The surface this nanobody covers is a stretch of helices and adjoining loops, where hydrophobic side chains lie among charged ones. It belongs to a helix-turn-helix domain-containing protein from Oscillospiraceae.

Target sequence: MNVNMLKGKIKENDMTQEDVANKIGLSLSRFNAKLNETGGAEFSLGEVRSMKKLFKLQPEQVDQIFFT

Starting nanobody: QVQLQESGGGTVQPGGSLKLSCSAAPEPGLTIKMMGWFRQAPGQEREFVAGIIPELDVQYYADSVKGRFTISRDNAMNAVYLQMNSVKAEDTAVYYCAADTTVIRIRSPESYDYWGQGTQVTVSS

Here is the predicted structure of the unmutated complex.
Amino acid sequence: MNVNMLKGKIKENDMTQEDVANKIGLSLSRFNAKLNETGGAEFSLGEVRSMKKLFKLQPEQVDQIFFT
Amino acid sequence: QVQLQESGGGTVQPGGSLKLSCSAAPEPGLTIKMMGWFRQAPGQEREFVAGIIPELDVQYYADSVKGRFTISRDNAMNAVYLQMNSVKAEDTAVYYCAADTTVIRIRSPESYDYWGQGTQVTVSS
Repeated sequence: MNVNMLKGKIKENDMTQEDVANKIGLSLSRFNAKLNETGGAEFSLGEVRSMKKLFKLQPEQVDQIFFT
Repeated sequence: QVQLQESGGGTVQPGGSLKLSCSAAPEPGLTIKMMGWFRQAPGQEREFVAGIIPELDVQYYADSVKGRFTISRDNAMNAVYLQMNSVKAEDTAVYYCAADTTVIRIRSPESYDYWGQGTQVTVSS
């Protein structure tokens, strides 16, 4: 996962990490664990789908952020 | 394991159209997360043509086929399709369906554990 690109998208949309966590159904601590890949934590495809909708990501951005 | 079978290959004239199908039969407990089409011409390496992540509703295409080919999936029939329009001589190849239970590097053949036997597409005048 490209963490810096994801953080950039959050900032571009004038959101905090907590705002995004709430929108996609996560606590902030759970979101941060997945963002930092703590203990191998990863976003689910459902959570990726929610972020794709929230940030209006194009297919190439989905690949570049989440599946590199 | 996942069983993949391609169909719909054949001979088509330049500028014509052809539709390839791939049926998938995963064993119980396996969920296909990404599928793709690859092709290999004689003396060439296997190259990416198109890929799909159905849960995300995203599709990817090689630059050489953008605007001409369309990948789609029929969830009710557990199948993936490649609609090939405006075909060219350079599209002649064996076309392979591929699938994986993870999503990573969708354009790379190394990311796919499951492959069909291939179907020949020949573009000739």

Residues are numbered sequentially along each chain, not by an antibody scheme. All structures and outcomes here come from computation, and none from an assay.

At the start, the binder's CDR2 lies across the target's Leu45, Val48, Arg49, Lys52, Pro59, Glu60, Asp63 and Phe67. CDR3 shares Leu45, Glu60 and Phe67. Each variant is made from the baseline, the best design so far, and compared with it.

The first swap, T101E, replaces a CDR3 threonine that has no steady contact with the target. The change is predicted to help binding, and it enters the baseline. Glu101 makes no steady contact either, so the contacts leave the gain unexplained.

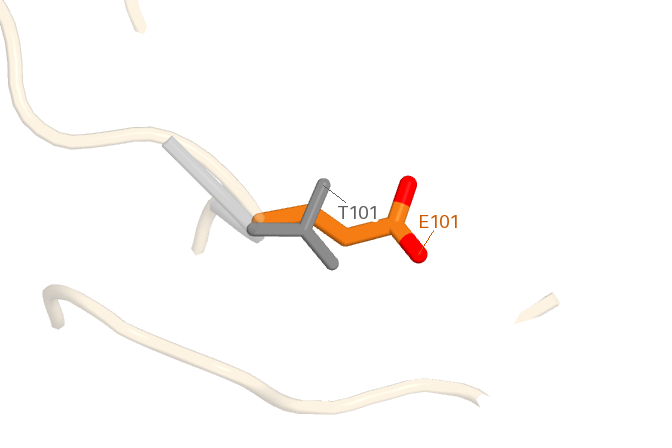
T101E, with no target residue near enough to draw; close-ups show the old side chain in gray, the new in orange and target residues in blue. Only one of the repeated predictions is pictured each time, with dashes for its possible hydrogen bonds; a bond that most other predictions lack is treated as absent in the text.

K33N alters a CDR1 lysine that rests against the target's Leu45. This variant gains predicted affinity and becomes the baseline. Asn33 keeps the same contact. A short, neutral side chain may sit more comfortably beside leucine than a long, charged one does.

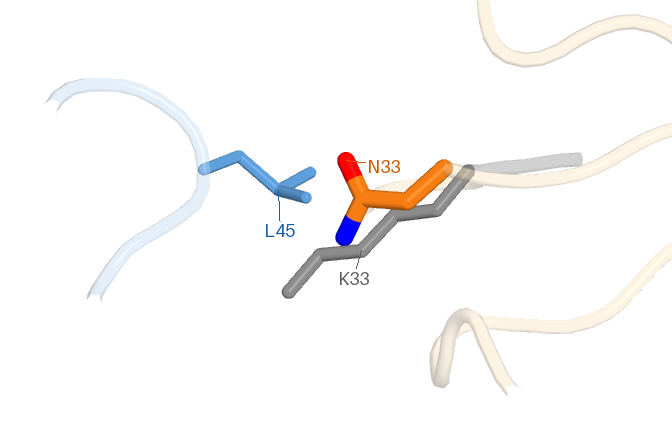
K33N beside the target's Leu45.

I104T puts a polar residue in place of a CDR3 isoleucine that, in the baseline, leans on the target's Phe67. What it produces in the model is weaker binding, and Ile104 stays. Threonine only grazes Phe67, while the binder's neighboring Arg105 loses its backbone hydrogen bond to Phe67 and its contact with Thr68. The isoleucine probably helps hold this part of the loop against the target.

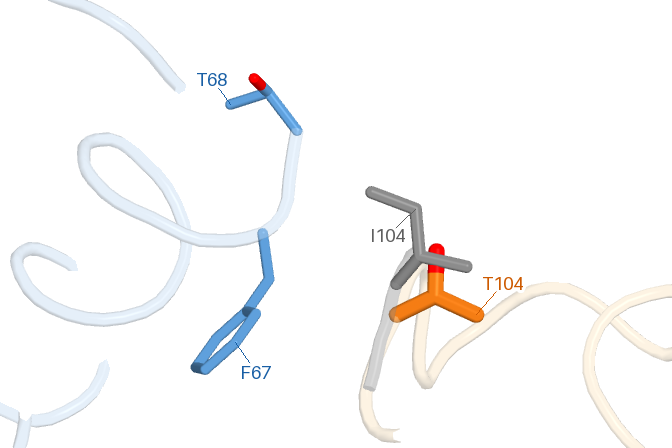
I104T with the target's Phe67 and Thr68.

Y60V removes a CDR2 tyrosine that hydrogen-bonds to the backbone of the target's Pro59 and lies against Pro59 and Asp63. There is reason to expect that it makes binding much weaker, and it is set aside. Val60 touches only Asp63. The binder's Val58 trades the target's Lys52 for Val62, and its Glu55 settles against Arg49. Valine has neither a hydroxyl for the hydrogen bond nor a ring to cover proline, which likely accounts for the loss.

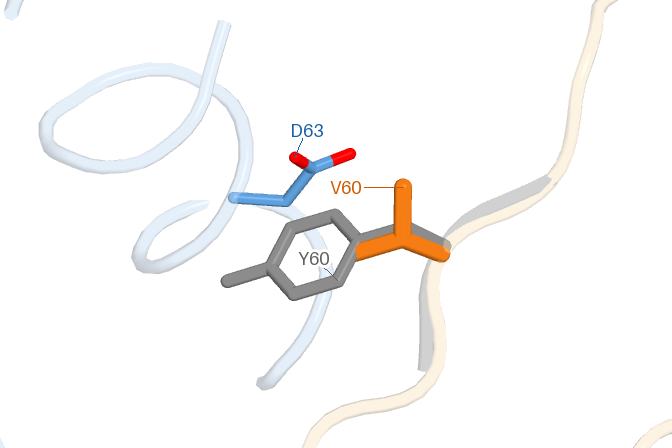
Y60V near the target's Asp63, with the old binder laid onto the new pose.

S108R changes a CDR3 serine with no steady hold on the target. The change is computed to be about neutral for binding, and Ser108 remains. The arginine, for all its length, finds no lasting partner.

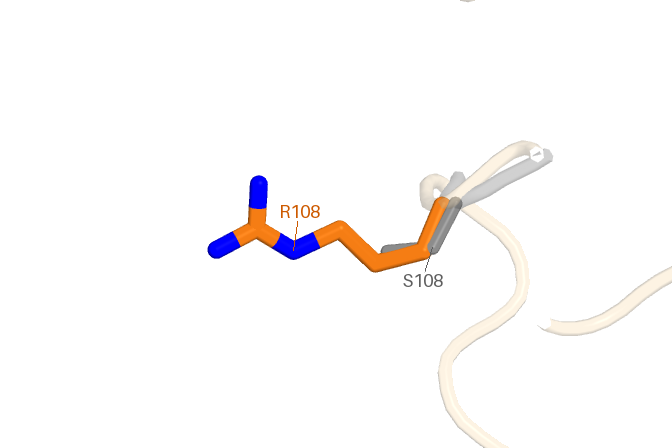
S108R, with no target residue close enough to be drawn.

The next variant combines E55G, L56I and Y60F in CDR2 with R107H in CDR3. Glu55 touches the target's Leu45 and forms a salt bridge with Arg49, and Leu56 nestles among Leu45, Val48, Arg49 and Phe67. Tyr60 holds Pro59 and Asp63, and Arg107 pairs with Glu60. The variant loses much of its predicted affinity and is dropped. No reliable pose emerges. Removing the salt-bridging charges and the tyrosine hydroxyl while reshaping the leucine may be too much at once, but no swap can be singled out.

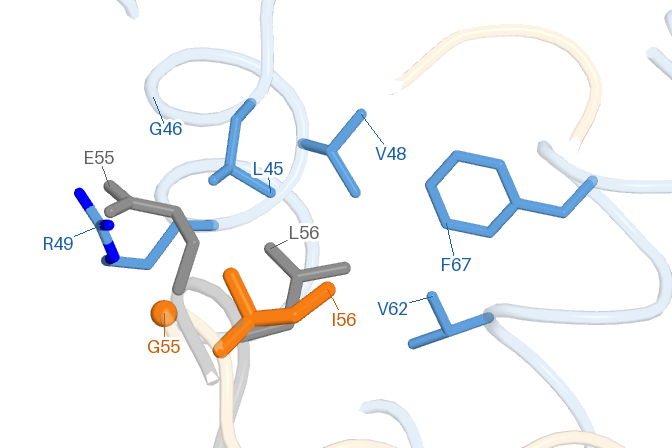
L56I and E55G with the target's Leu45, Gly46, Val48, Arg49, Val62 and Phe67.

T102R lengthens a CDR3 residue that makes no steady contact. What it produces is essentially unaltered predicted binding, so the baseline stands. In this setting Arg102 does not engage the target either.

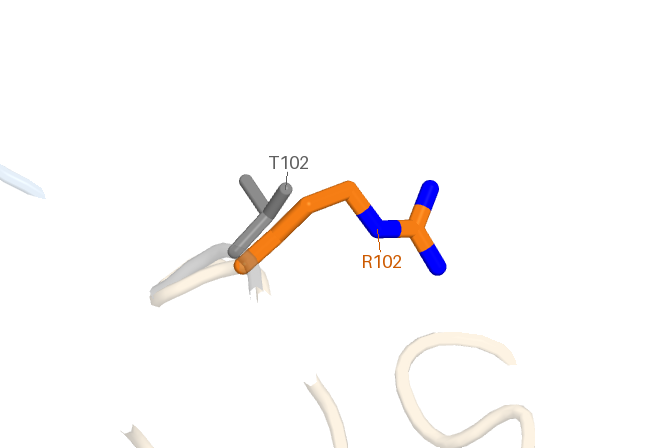
T102R, with no target residue within drawing range.

T102R then returns alongside I32V in CDR1, E55F in CDR2 and D113A in CDR3. Of the old residues, only Glu55 has steady contacts, with the target's Leu45 and Arg49. The combination is expected to make binding stronger, and all four swaps join the baseline. Phe55 spreads over Leu45, Gly46 and Arg49, while the binder's Leu56 lets go of Leu45. Arg102 now forms a salt bridge with the target's Glu42, and Val32 and Ala113 make no steady contact. A flat ring suits the space over a glycine and can lie along an arginine, which may repay the lost Glu55 salt bridge. The credit, though, belongs to the group.

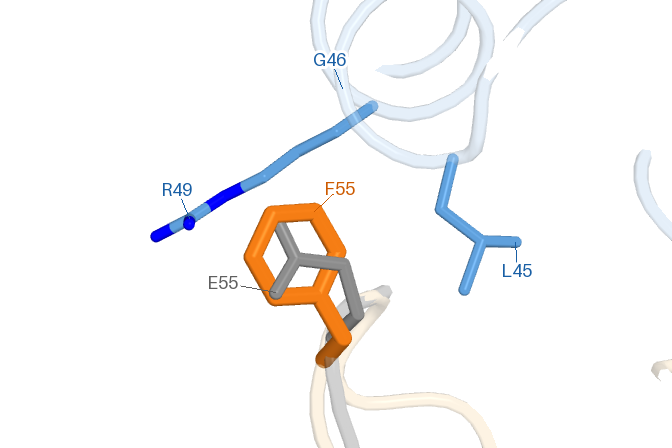
E55F with the target's Leu45, Gly46 and Arg49.

F55Y, L56F, R102I and I106L come together. Phe55 covers the target's Leu45, Gly46 and Arg49, and Leu56 meets Val48, Arg49 and Phe67. Arg102 pairs with Glu42, and Ile106 in CDR3 just brushes Asp63. The change is predicted to hurt binding badly and is not kept. The binder has no dependable pose, so new contacts cannot be read. Crowding at position 56 and loss of the Glu42 pairing are possible causes.

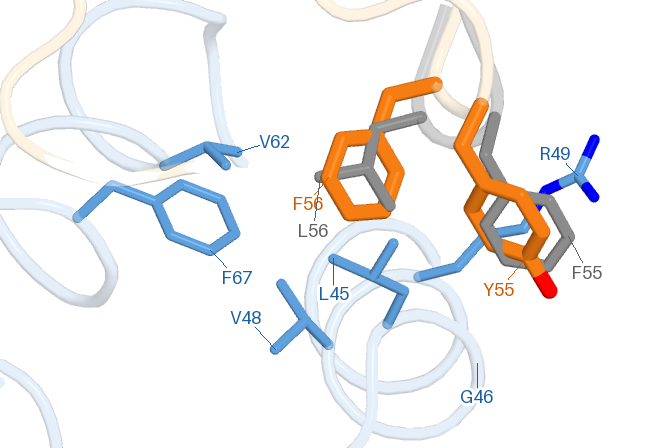
L56F and F55Y with the target's Leu45, Gly46, Val48, Arg49, Val62 and Phe67.

F55S, on its own, takes the ring off the target's Leu45, Gly46 and Arg49. The variant loses affinity in the prediction, and Phe55 is retained. Ser55 offers only a backbone hydrogen bond to Arg49, and the binder's Leu56 returns to Leu45. Neither appears to replace the broad cover of the ring, which suggests that Phe55 itself contributes.

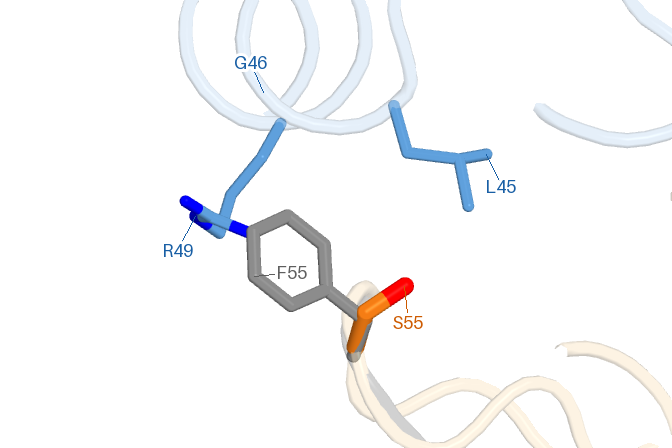
F55S with the target's Leu45, Gly46 and Arg49.

Another variant joins L30A and T31I, at CDR1 positions without steady contacts, to F55L and R102S. These replace the ring over the target's Leu45, Gly46 and Arg49 and the partner of Glu42. The computed result is weaker binding, and the baseline holds. Leu55 reaches only Leu45, which the binder's Leu56 also regains, and the other new residues make no steady contact. The smaller footprint, the missing salt bridge or both could be responsible.

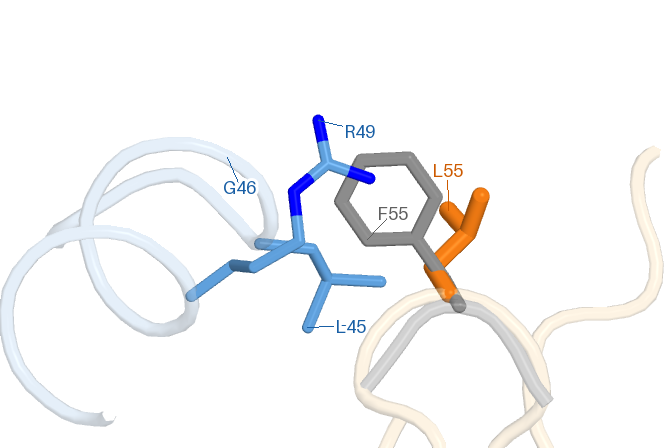
F55L with the target's Leu45, Gly46 and Arg49.

L56M changes the leucine seated among the target's Val48, Arg49 and Phe67. There is reason to expect far weaker binding, so Leu56 stays. Yet Met56 keeps those neighbors and adds Val62, and the binder's Phe55 gains a backbone hydrogen bond to Arg49. The contacts do not explain the loss. Perhaps the hollow fits leucine's compact fork better than a longer, more flexible chain.

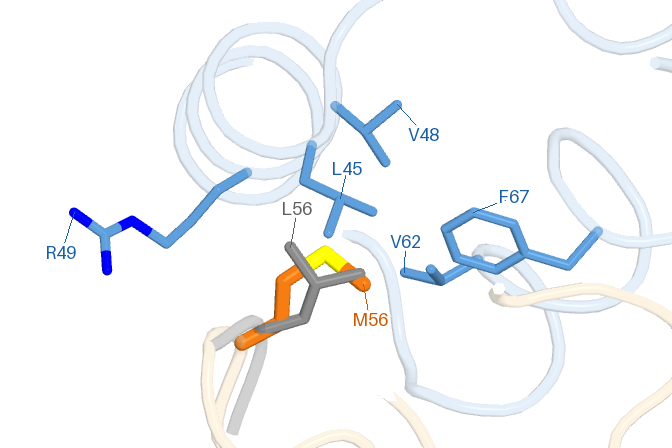
L56M with the target's Leu45, Val48, Arg49, Val62 and Phe67.

F55L and Y60I are next paired with V103K and I104F in CDR3. Phe55 and Tyr60 hold their patches around the target's Gly46 and Pro59, Val103 lies against Leu45 and Phe67, and Ile104 now only skims Phe67 and Thr68. The change is modelled to hurt binding severely and is discarded. Leu55 keeps Leu45 and hydrogen-bonds to Arg49 through the backbone, while Ile60 retains only Asp63. Lys103 has no steady contact, and Phe104 takes over Leu45 and Phe67. The binder's Arg105 loses its backbone bond to Phe67, and its Arg107 shifts from Glu60 to Asp63. CDR3 seems to rearrange, possibly because lysine is ill suited to a hydrophobic seat, though any of the swaps may contribute.

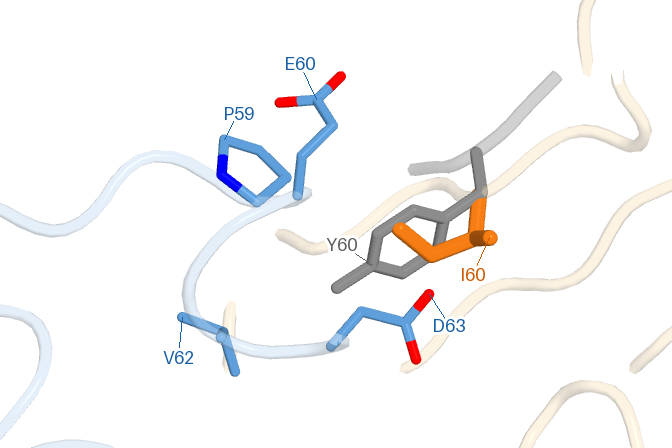
Y60I with the target's Pro59, Glu60, Val62 and Asp63.

Y60V is tried again on the present baseline, where the tyrosine still holds the target's Pro59 and Asp63. The variant loses predicted affinity, less steeply than before, and is left behind. Val60 again keeps only Asp63. The binder's Leu56 picks up Leu45, its Val58 reaches Val62 and its Arg107 adds a salt bridge to Asp63, but these apparently cannot make up for releasing Pro59.

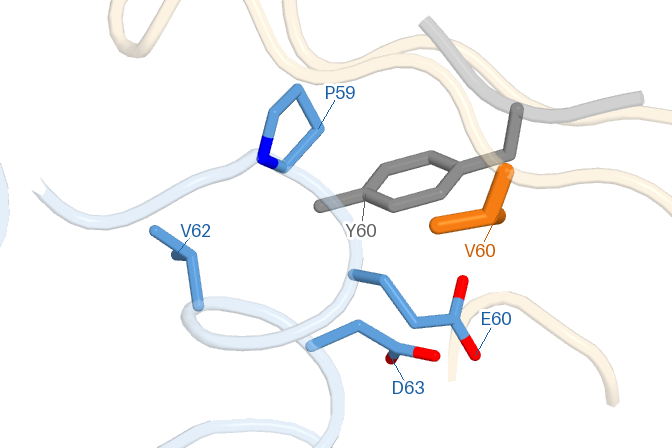
Y60V with the target's Pro59, Glu60, Val62 and Asp63.

N33S, R102T, V103L and R107Y form one variant. Asn33 touches the target's Leu45, Val103 touches Leu45 and Phe67, and the arginines pair with Glu42 and Glu60. What the set produces is much weaker predicted binding, and none of it is adopted. Ser33 and Thr102 lose contact, Tyr107 merely grazes Glu60 and Asp63, and Leu103 keeps valine's partners. Giving up the salt bridges is a plausible cause, though not separable from the rest.

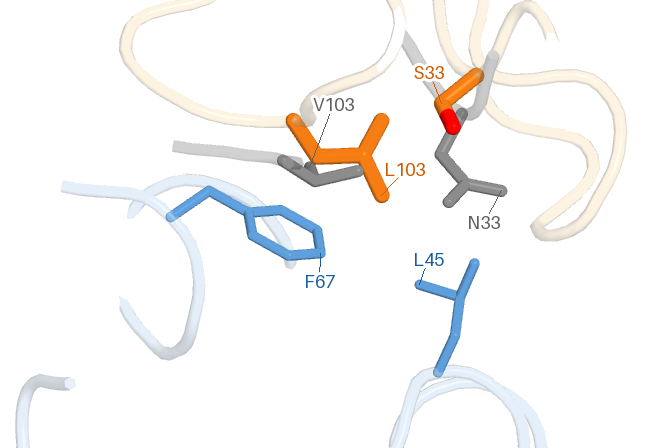
V103L and N33S with the target's Leu45 and Phe67.

T31I, F55L, V103L and R107Y are also tried together. Thr31 has no steady contact, Phe55 covers the target's Leu45, Gly46 and Arg49, Val103 meets Leu45 and Phe67, and Arg107 pairs with Glu60. Binding is expected to be far weaker, and the baseline is unchanged. No trustworthy pose is found. Each swap has already appeared in a variant that fared worse, but their shares remain unknown.

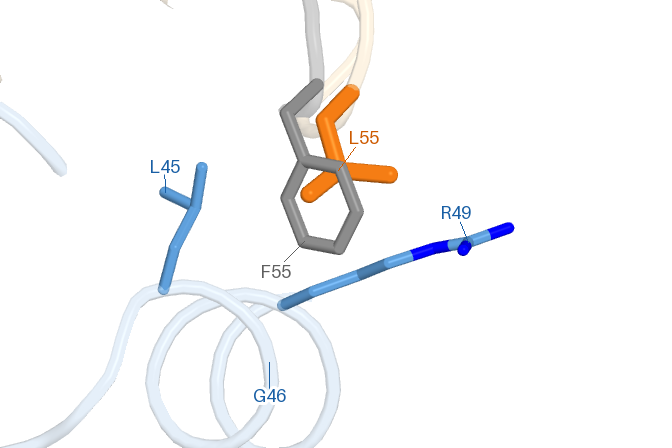
F55L shown with the target's Leu45, Gly46 and Arg49.

The best design overall carries I32V, K33N, E55F, T101E, T102R and D113A. It is predicted to bind far better than the starting nanobody, and its modelled interface is confident.

Final sequence: QVQLQESGGGTVQPGGSLKLSCSAAPEPGLTVNMMGWFRQAPGQEREFVAGIIPFLDVQYYADSVKGRFTISRDNAMNAVYLQMNSVKAEDTAVYYCAADERVIRIRSPESYAYWGQGTQVTVSS

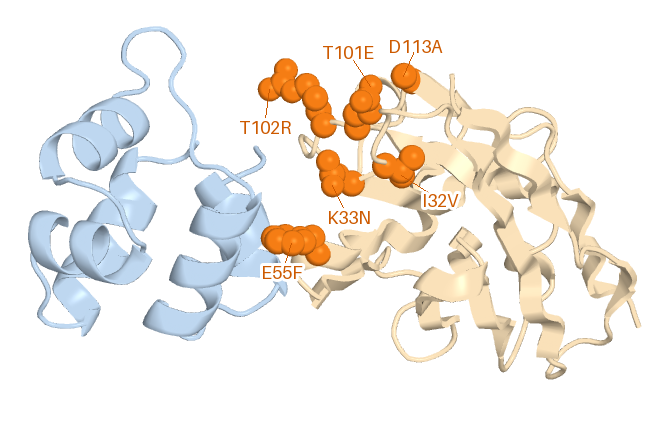
The whole final complex, with the target pale blue, the binder pale orange and side chains that differ from the start as orange spheres.

The predictions favor a binder that fits the target's hydrophobic patch closely. That means phenylalanine at 55 over Leu45, Gly46 and Arg49, leucine at 56 among Val48, Arg49 and Phe67, and neutral asparagine at 33 beside Leu45. The binder's Ile53 and Val103 also cover Phe67, and Ile104 appears to support the backbone bond that Arg105 makes to it. Toward the target's Pro59, where the binder's Val58 also lies, they favor tyrosine at 60, with both a ring and a hydroxyl. Arginines at 102 and 107 meet the target's Glu42 and Glu60, although the worth of those salt bridges is never isolated. Glu101 is favored for no visible reason.

The predictions argue against serine at 55, methionine at 56, valine at 60 and threonine at 104, and they find no benefit in adding an arginine that has no partner. On this surface, extra contacts alone are a poor guide to predicted affinity.